# Reshaping a minibinder for a TrmB N-terminal domain protein

The target is the transcription regulator TrmB N-terminal domain-containing protein from Methanomassiliicoccales.

Target sequence: MQPHKSFANIMDCRDLVQCAFSLNEFEIEVYKSAAAHGPIRADDLADRMGRDRSTVYRALQRLLTCGMVFRETRSLDKGGYYHVYMGISKAELRAKLERCVEDWTQRMREALDRFDDHM

Starting binder sequence: SGNRTKKEILNELMDLSEQVQAEPSKAKRRKLKQRLREVMAELERKVKTEGAGDNPKEYAELMAIFRATLRNY

A model of the two together, with the target as the first chain:
Amino acid sequence: MQPHKSFANIMDCRDLVQCAFSLNEFEIEVYKSAAAHGPIRADDLADRMGRDRSTVYRALQRLLTCGMVFRETRSLDKGGYYHVYMGISKAELRAKLERCVEDWTQRMREALDRFDDHM
Amino acid sequence: SGNRTKKEILNELMDLSEQVQAEPSKAKRRKLKQRLREVMAELERKVKTEGAGDNPKEYAELMAIFRATLRNY
Repeated sequence: MQPHKSFANIMDCRDLVQCAFSLNEFEIEVYKSAAAHGPIRADDLADRMGRDRSTVYRALQRLLTCGMVFRETRSLDKGGYYHVYMGISKAELRAKLERCVEDWTQRMREALDRFDDHM
Repeated sequence: SGNRTKKEILNELMDLSEQVQAEPSKAKRRKLKQRLREVMAELERKVKTEGAGDNPKEYAELMAIFRATLRNY
């Protein structure tokens, strides 16, 4: 068994929760708009929000890291590719965070059991 | 192209980054990555002359995204 791997998994889950709860108000609004209006290109989303394309693009990349937004590749008729973004539903986000909390709690309990056995 | 604004350069960088990430052909992707490097260098030169603007943290984070595209694809 690898106790360090157990703690690394706890840290990974904590990192995902930290990501989701560290978003500023603008990033949350980008998530909500991507959930309401996706699939949508980053430039079209920026137009809808009345914001700079670069600012919305950066928010989308962070939301991808948090798992709150997904990305699909689409083909252009004349060749080439582009991405569309879509936000996961609030229910799916809640479920993802709940599973993360449950997994973290179980791993902490297993770690405490091993501490009791070794002490 | 030598006199275009930082915003215009950033727009091309975002387009290229999306194209690199989406392109399945290694040969076409290599050409797109080379263009991405060239345009990144153009932006870096512009920033040295004019500064990063009102949001230097956003500039740094966008550049990190473009570097990651070059590394991972």

Every structure here is computer-generated, and every effect on binding is predicted from those structures rather than measured.

## Helix 3 against the target's helix

What does I65W do in the binder's third helix? It is predicted to weaken binding greatly. Ile65 rests against the target's Gln61. Tryptophan keeps that contact and reaches the target's Tyr57, both packing against it and forming a hydrogen bond. Nearby, the binder's Leu62 also meets Tyr57, while its Glu58 stops packing against the target's Thr55. The added contacts do not explain the loss, though the bulky ring may change how the helix sits. The starting design remains the running best.

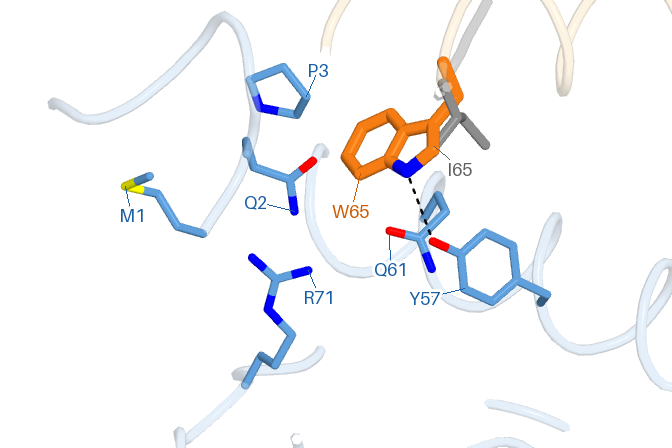
I65W near the target's Tyr57, Gln61 and Arg71, with the old side chain in gray, the new one in orange and target residues in blue. Only one of the repeated predictions is pictured each time, with dashes for its possible hydrogen bonds; the text goes by what most predictions agree on, which may be fewer bonds.

How does E58L fare, two turns earlier in the same helix? The modelled interaction gets weaker. The binder's Glu58 hydrogen-bonds to the target's Ser54 and Thr55, including the Thr55 backbone, and lies against Thr55 and Arg58. Leucine touches all of these residues, but its hydrocarbon side chain cannot form hydrogen bonds. Filling this polar site is apparently not enough, and glutamate stays.

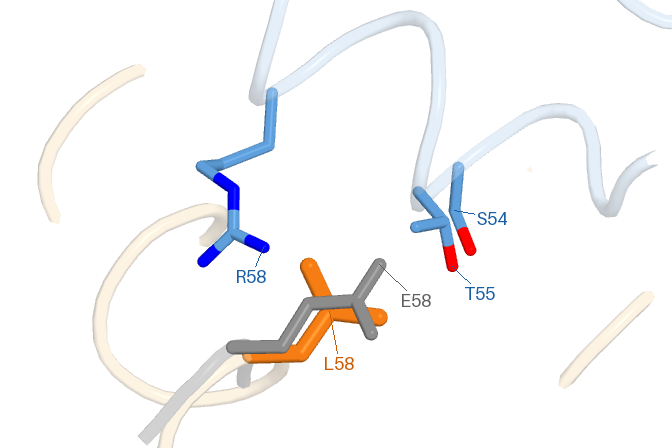
E58L beside the target's Ser54, Thr55 and Arg58.

What about E58N at the same position? Predicted binding is about the same. Asparagine gives up the bonds to the target's Thr55, but its amide keeps a hydrogen bond to Ser54 and adds one to Arg58. The binder's Leu10 and Leu62 also settle against Ser54, and its Tyr73 hydrogen-bonds to the target's Arg71. This suggests that a neutral polar group can stand in for the charge. With no clear gain, the running best is unchanged.

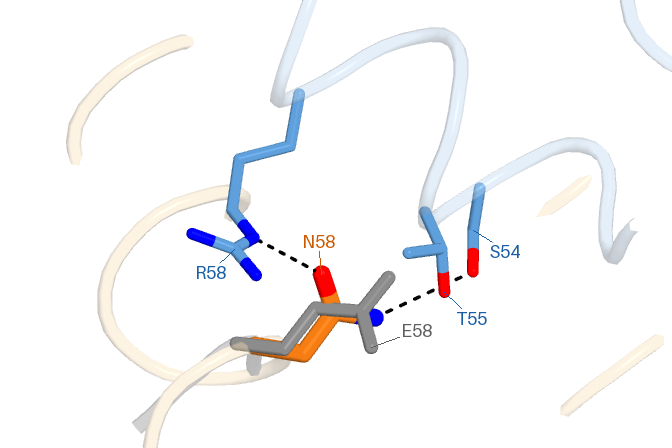
E58N with the target's Ser54, Thr55 and Arg58.

## Helix 1 and the loop that follows it

What happens when E18K reverses a charge in the binder's first helix? The modelled interaction becomes far weaker. Glu18 links the target's helix and strands, hydrogen-bonding to Tyr57, His83 and Tyr85 while lying against the first two. With lysine, the binder has no reliably predicted position on the target, so its new contacts cannot be read. A likely reason is that a carboxylate accepts hydrogen bonds from these side chains, whereas lysine's charged amine can only donate them.

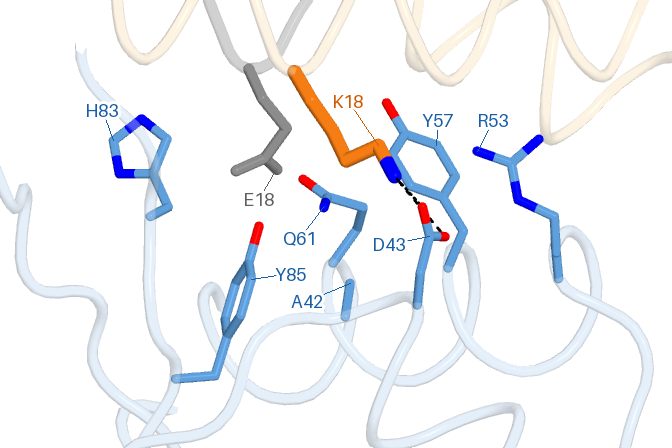
E18K among target residues including Arg53, Tyr57, His83 and Tyr85.

Where does M14L + A22H take the design? The pair is predicted to weaken binding sharply. In the running best, the binder's Met14 lies across the target's Arg53, Ser54 and Tyr57, and its Ala22 sits against the target's Tyr81. The variant yields no trustworthy complex. Branched leucine may fit less well than flexible methionine, or histidine may be too large for the space alanine occupies, but this round cannot separate the two.

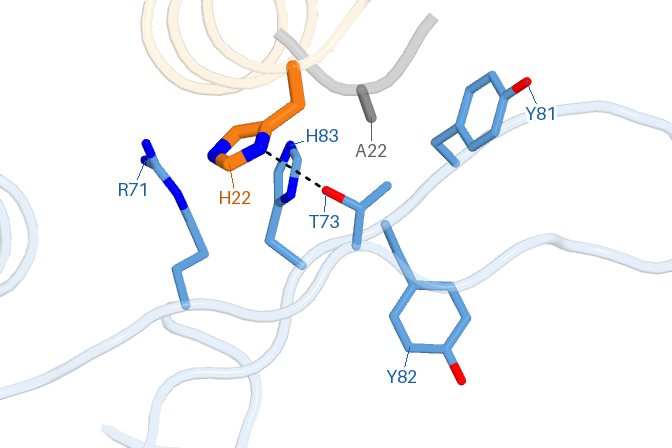
A22H near the target's Arg71, Thr73, Tyr81 and His83.

How about E23F, in the loop just after helix 1? The modelled interaction gets weaker. The binder's Glu23 only grazes the target's Tyr81, and phenylalanine gets no better purchase. The differences appear elsewhere: the binder's Gln21 packs against the target's Arg71, and its Glu58 gains a salt bridge to the target's Arg58. Meanwhile, packing is lost between binder Glu58 and target Thr55, and between binder Glu61 and target Arg58. These scattered shifts offer no clear cause, and Glu23 stays.

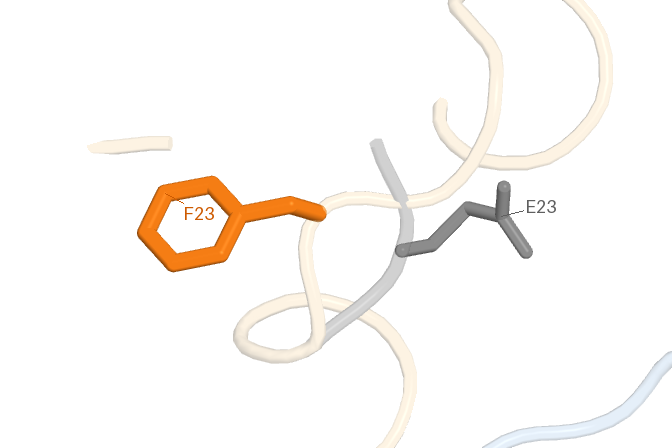
E23F, with the old binder laid onto the new pose and no target residue close enough to be drawn.

## Around the target's Arg58 and Tyr81

What is the effect of L62F + F66M in helix 3? Predicted binding drops steeply. Phenylalanine at binder position 62 leans on the target's Arg58 as leucine does, and methionine at 66 skims the target's Tyr57 as phenylalanine does. Elsewhere, the binder's Glu58 and Ile65 gain contacts with Arg58, and its Tyr73 bonds to the target's Arg71. However, binder Glu18 loses its hydrogen bond to the target's His83, and Glu58 loses those to the target's Ser54 and Thr55 backbone. Those losses may be the cost, though neither substitution can be singled out.

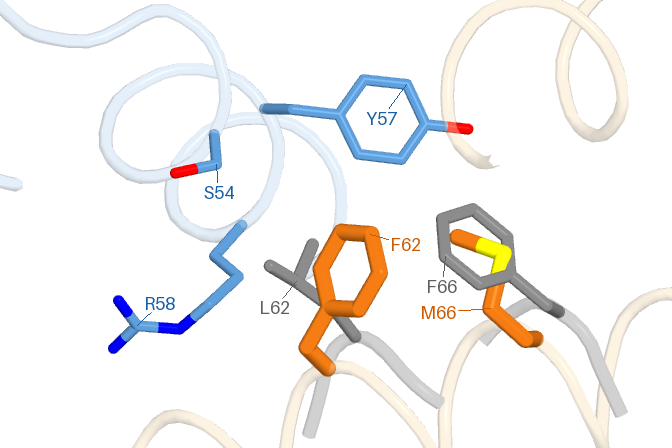
L62F + F66M facing the target's Ser54, Tyr57 and Arg58.

What comes of E61D, which shortens an acidic side chain by one carbon? The modelled interaction gets stronger. Like glutamate, aspartate at binder position 61 lies against the target's Arg58 and forms a salt bridge with it. The only new contact is a hydrogen bond from the binder's Tyr73 to the target's Arg71, which also appears in variants that bring no gain. The contacts therefore leave the result largely unexplained, although a shorter side chain may give up less freedom to make the same bridge. E61D joins the running best.

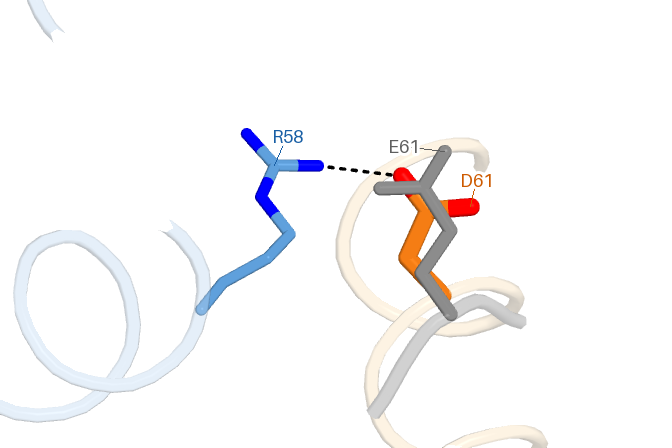
E61D next to the target's Arg58.

With Asp61 in place, how does E58V do? It is predicted to weaken binding a great deal. Valine touches the target's Ser54 and Arg58, but loses glutamate's hydrogen bonds to Ser54 and Thr55, along with the packing against Thr55. The binder's Leu62 picks up contacts with the target's Ser54 and Tyr57, evidently too little to compensate. As with leucine, the missing polar group is the likely problem, and valine's branching close to the backbone also suits a helix poorly.

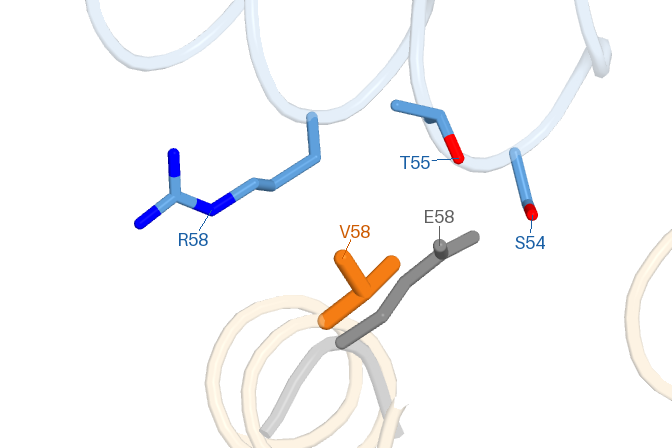
E58V alongside the target's Ser54, Thr55 and Arg58.

What does A22V + F66L do, with one substitution in each contacting helix? The modelled interaction is much weaker, and no dependable binding arrangement emerges. In the running best, the binder's Ala22 packs against the target's Tyr81, while its Phe66 only brushes the target's Tyr57. This is another setback involving a larger residue at position 22, which hints at limited room. Removing the ring at position 66 could equally be responsible, so both residues stay as they are.

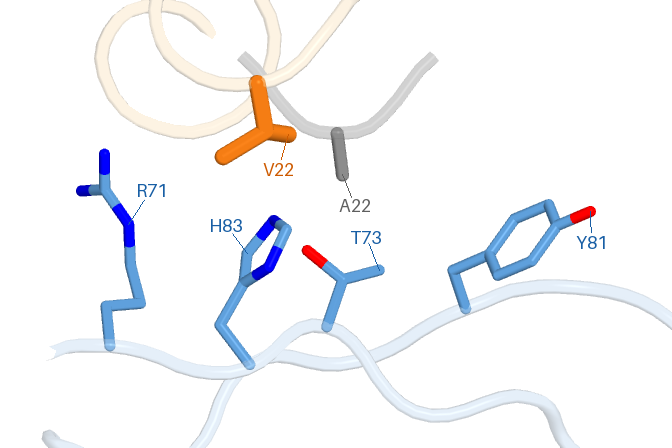
A22V near the target's Arg71, Thr73, Tyr81 and His83.

## The polar sites on both helices

How does the binder respond to E18L + E58R? Predicted binding falls a long way, and the model cannot place the binder with confidence. Leucine cannot reproduce Glu18's hydrogen bonds to the target's Tyr57, His83 and Tyr85. Arginine replaces the glutamate that bonds to the target's Ser54 and Thr55, and would bring positive charge close to the target's own Arg58. Either substitution could plausibly be damaging, and their shares are unknown.

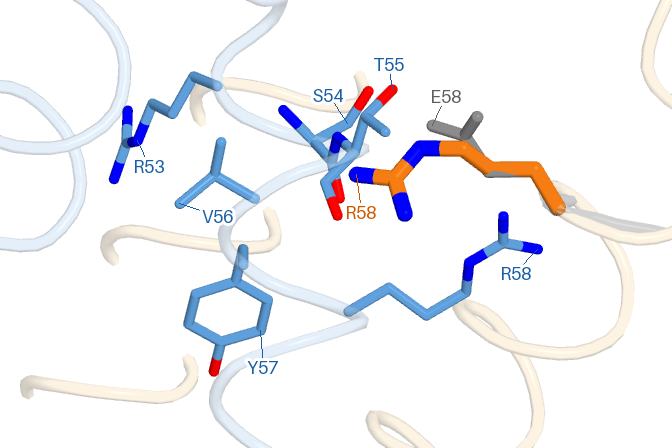
E58R near the target's Ser54, Thr55 and Arg58, with the variant laid onto the earlier design's pose.

What if I65K is made instead? The modelled interaction weakens severely, again without a credible pose. In the running best, the binder's Ile65 packs against both Arg58 and Gln61 of the target. Lysine would trade that compact hydrophobic surface for a flexible, positively charged chain beside an arginine. Taken with the tryptophan round, this suggests that position 65 suits a medium-sized nonpolar residue.

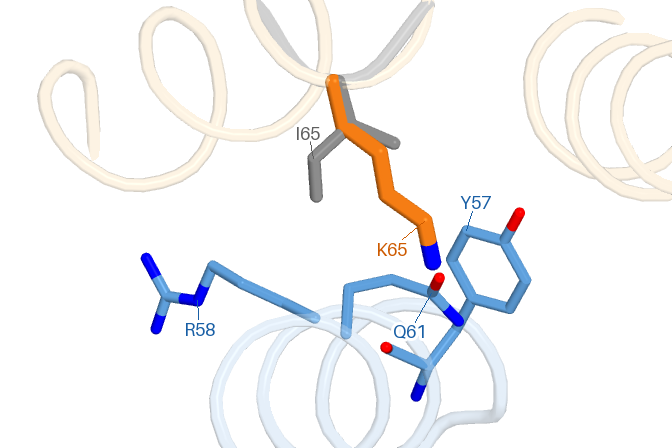
I65K near the target's Tyr57, Arg58 and Gln61, with the variant laid onto the earlier design's pose.

What follows from A22G, which removes a side chain at the end of helix 1? This substitution is predicted to strengthen binding. Alanine packs against the target's Tyr81, whereas glycine makes only glancing contact with Tyr81 and Thr73. The binder's Glu18 loses its hydrogen bond to the target's Tyr57 but gains one to the backbone of His83, and the binder's Gln21 now packs against His83. Losing the methyl group may let the helix settle more comfortably against the target's strands. Gly22 is carried forward alongside Asp61.

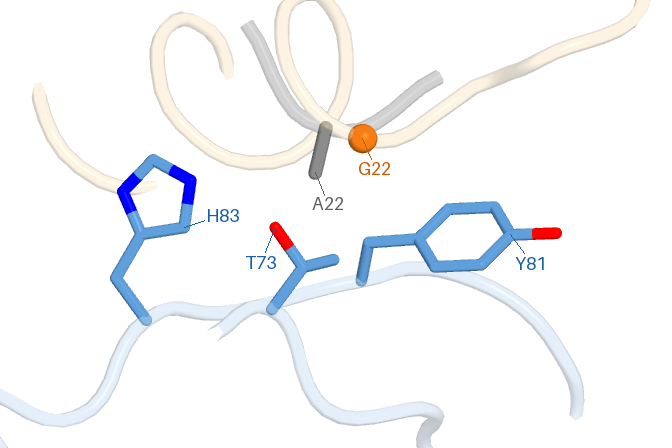
A22G beside the target's Thr73, Tyr81 and His83.

And E58D, the same shortening applied to another glutamate? Here the modelled interaction gets weaker. Aspartate packs against the target's Arg58 and forms a salt bridge with it, but no longer hydrogen-bonds to Ser54 or Thr55. The binder also loses the bridge from its Lys7 to the target's Asp52 and the packing of its Gln21 against the target's His83. Since similarly short asparagine keeps the Ser54 bond and holds level in the predictions, that bond seems more telling than length or charge alone. Glu58 stays.

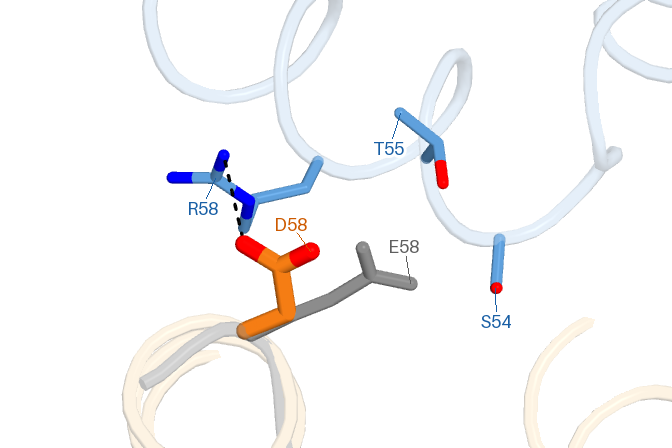
E58D with the target's Ser54, Thr55 and Arg58.

## Helix 1 along the target's strands

What does E18R do in this setting? It is predicted to weaken binding drastically. In the running best, the binder's Glu18 lies against the target's His83 and hydrogen-bonds to that residue's backbone and to Tyr85. With arginine, no reliable complex is found. Its side chain is longer, positively charged and, like lysine's, a hydrogen-bond donor. Both results point to a site that needs an acceptor.

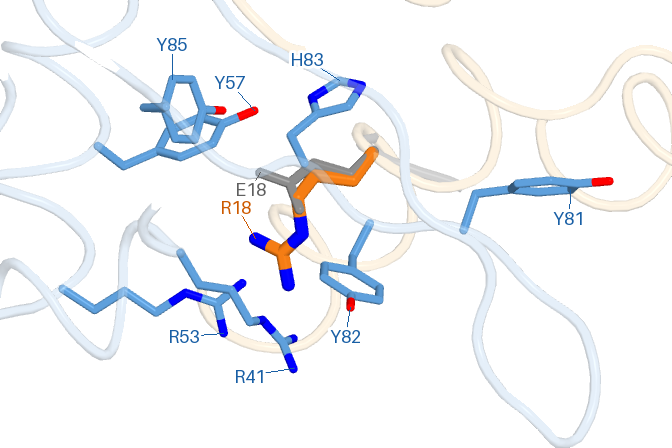
E18R near the target's Arg53, Tyr57, His83 and Tyr85, with the variant laid onto the earlier design's pose.

How does S17A + Q21E turn out? The modelled interaction gets stronger. The binder's Gln21 hydrogen-bonds to the target's Arg71 and packs against His83. Glutamate instead forms a salt bridge with Arg71 and a hydrogen bond to His83. Alanine at binder position 17, like serine, hardly reaches the target's Tyr57, but the binder's Leu62 and Phe66 now pack against that ring, and its Glu58 gains a salt bridge to the target's Arg58.

The new charge pair at position 21 is an appealing explanation, but alanine also favors helix formation, and neither substitution is tested alone. Both enter the running best.

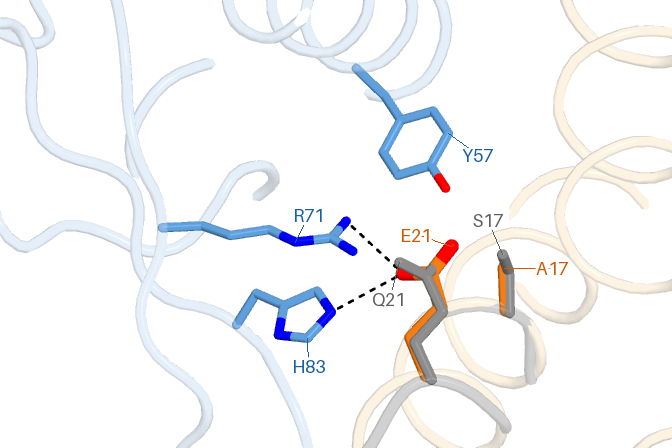
S17A + Q21E with the target's Tyr57, Arg71 and His83.

## The edges of the interface

What difference does K57A make in helix 3? Predicted binding is essentially unchanged. The binder's Lys57 sits close to the target's Arg58, placing like charges near each other. Alanine removes that pairing and makes almost no contact itself. Any repulsion seems to be mild, perhaps because lysine can turn toward the solvent. The running best keeps Lys57.

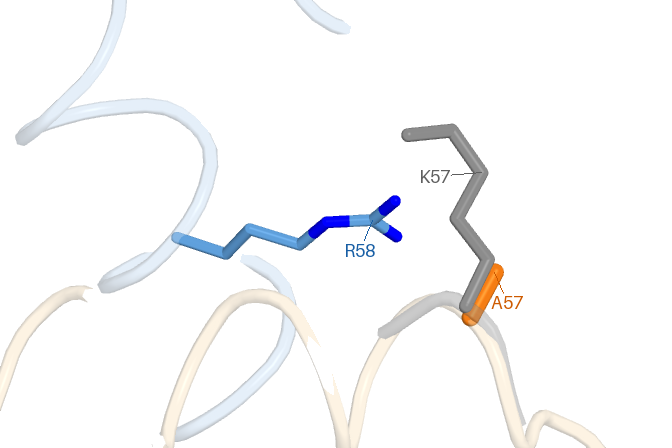
K57A near the target's Arg58.

What about K7E + K57R? The modelled interaction stays about level. The binder's Lys7 forms a salt bridge with the target's Asp52, and glutamate replaces it with a pairing of like charges. Arginine at binder position 57 remains near the target's Arg58, as lysine is. The bridge between binder Glu58 and target Arg58 disappears, as does the packing of binder Leu62 against target Tyr57. The contacts look poorer than the outcome, so these pairings may matter little, or the substitutions may offset each other. Neither is kept.

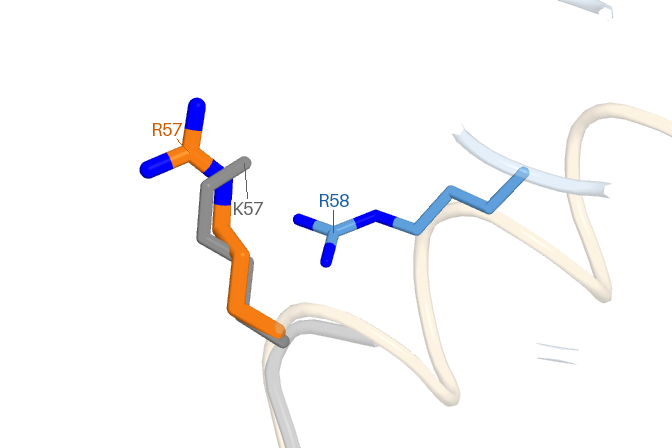
K57R near the target's Arg58.

What does P24M do in the loop after helix 1? It is predicted to weaken binding. Methionine packs against the target's Tyr81, as proline does, and the binder's Gln19 gains contacts with the target's Gly80 and Tyr81, including a hydrogen bond to the Tyr81 backbone. But the binder's Glu23 loses its packing against Tyr81, and its Glu18 loses the hydrogen bonds to the target's His83 backbone and Tyr85. Proline's rigidity may help hold the end of the helix where Glu18 can make those bonds, and Pro24 stays.

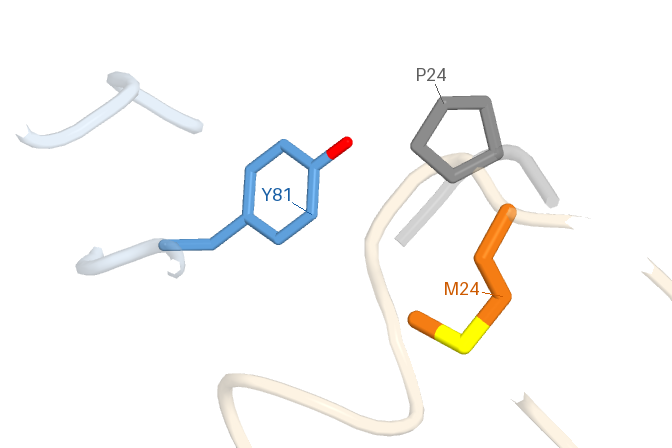
P24M beside the target's Tyr81.

## What this target wants from a binder

The best design overall carries S17A + Q21E + A22G + E61D. Its modelled interaction is far stronger than that of the starting design, and its interface is predicted with confidence.

Final binder sequence: SGNRTKKEILNELMDLAEQVEGEPSKAKRRKLKQRLREVMAELERKVKTEGAGDNPKEYADLMAIFRATLRNY

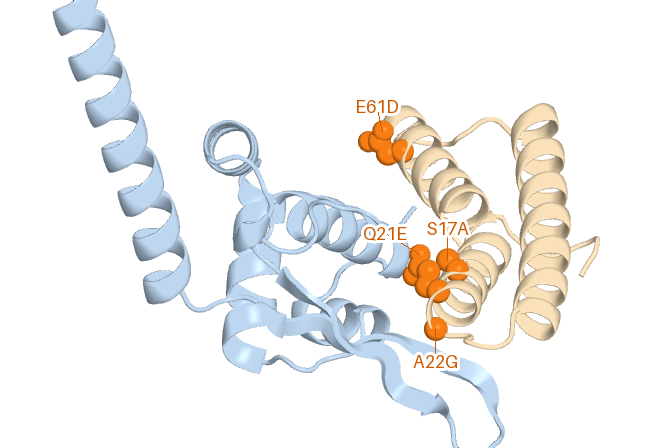
The whole final complex, with the target in pale blue, the binder in pale orange and the side chains that differ from the start as orange spheres.

Along the target's strands, the predictions favor acidic side chains on the binder's first helix. Glu18 bonds to the target's His83 backbone and Tyr85, and positive residues should be avoided in its place. Glu21, introduced together with Ala17, pairs with the target's Arg71 and His83. Glycine is preferred to alanine at binder position 22, and larger residues there fare badly, though only in paired substitutions. In the following loop, Glu23 and Pro24 lie against the target's Tyr81, and the larger hydrophobic replacements tried are predicted to weaken binding.

Along the target's helix, the predictions favor a residue at binder position 58 that hydrogen-bonds to the target's Ser54. Glutamate does so and asparagine is about as good, while leucine, valine and aspartate fall short. Aspartate is preferred to glutamate at binder position 61, opposite the target's Arg58. The binder's Met14, Leu62 and Phe66 provide hydrophobic packing around the target's Tyr57, although none is tested alone. Binder position 65 does far better with isoleucine than with bulky tryptophan or charged lysine.

At the edges, binder positions 7 and 57 appear tolerant, and the salt bridge from the binder's Asp15 to the target's Arg53 is untested. Overall, the predictions favor well-placed hydrogen-bond acceptors supported by close-fitting hydrophobic residues, and they disfavor gaining new contacts at the expense of the hydrogen bonds at binder positions 18 and 58.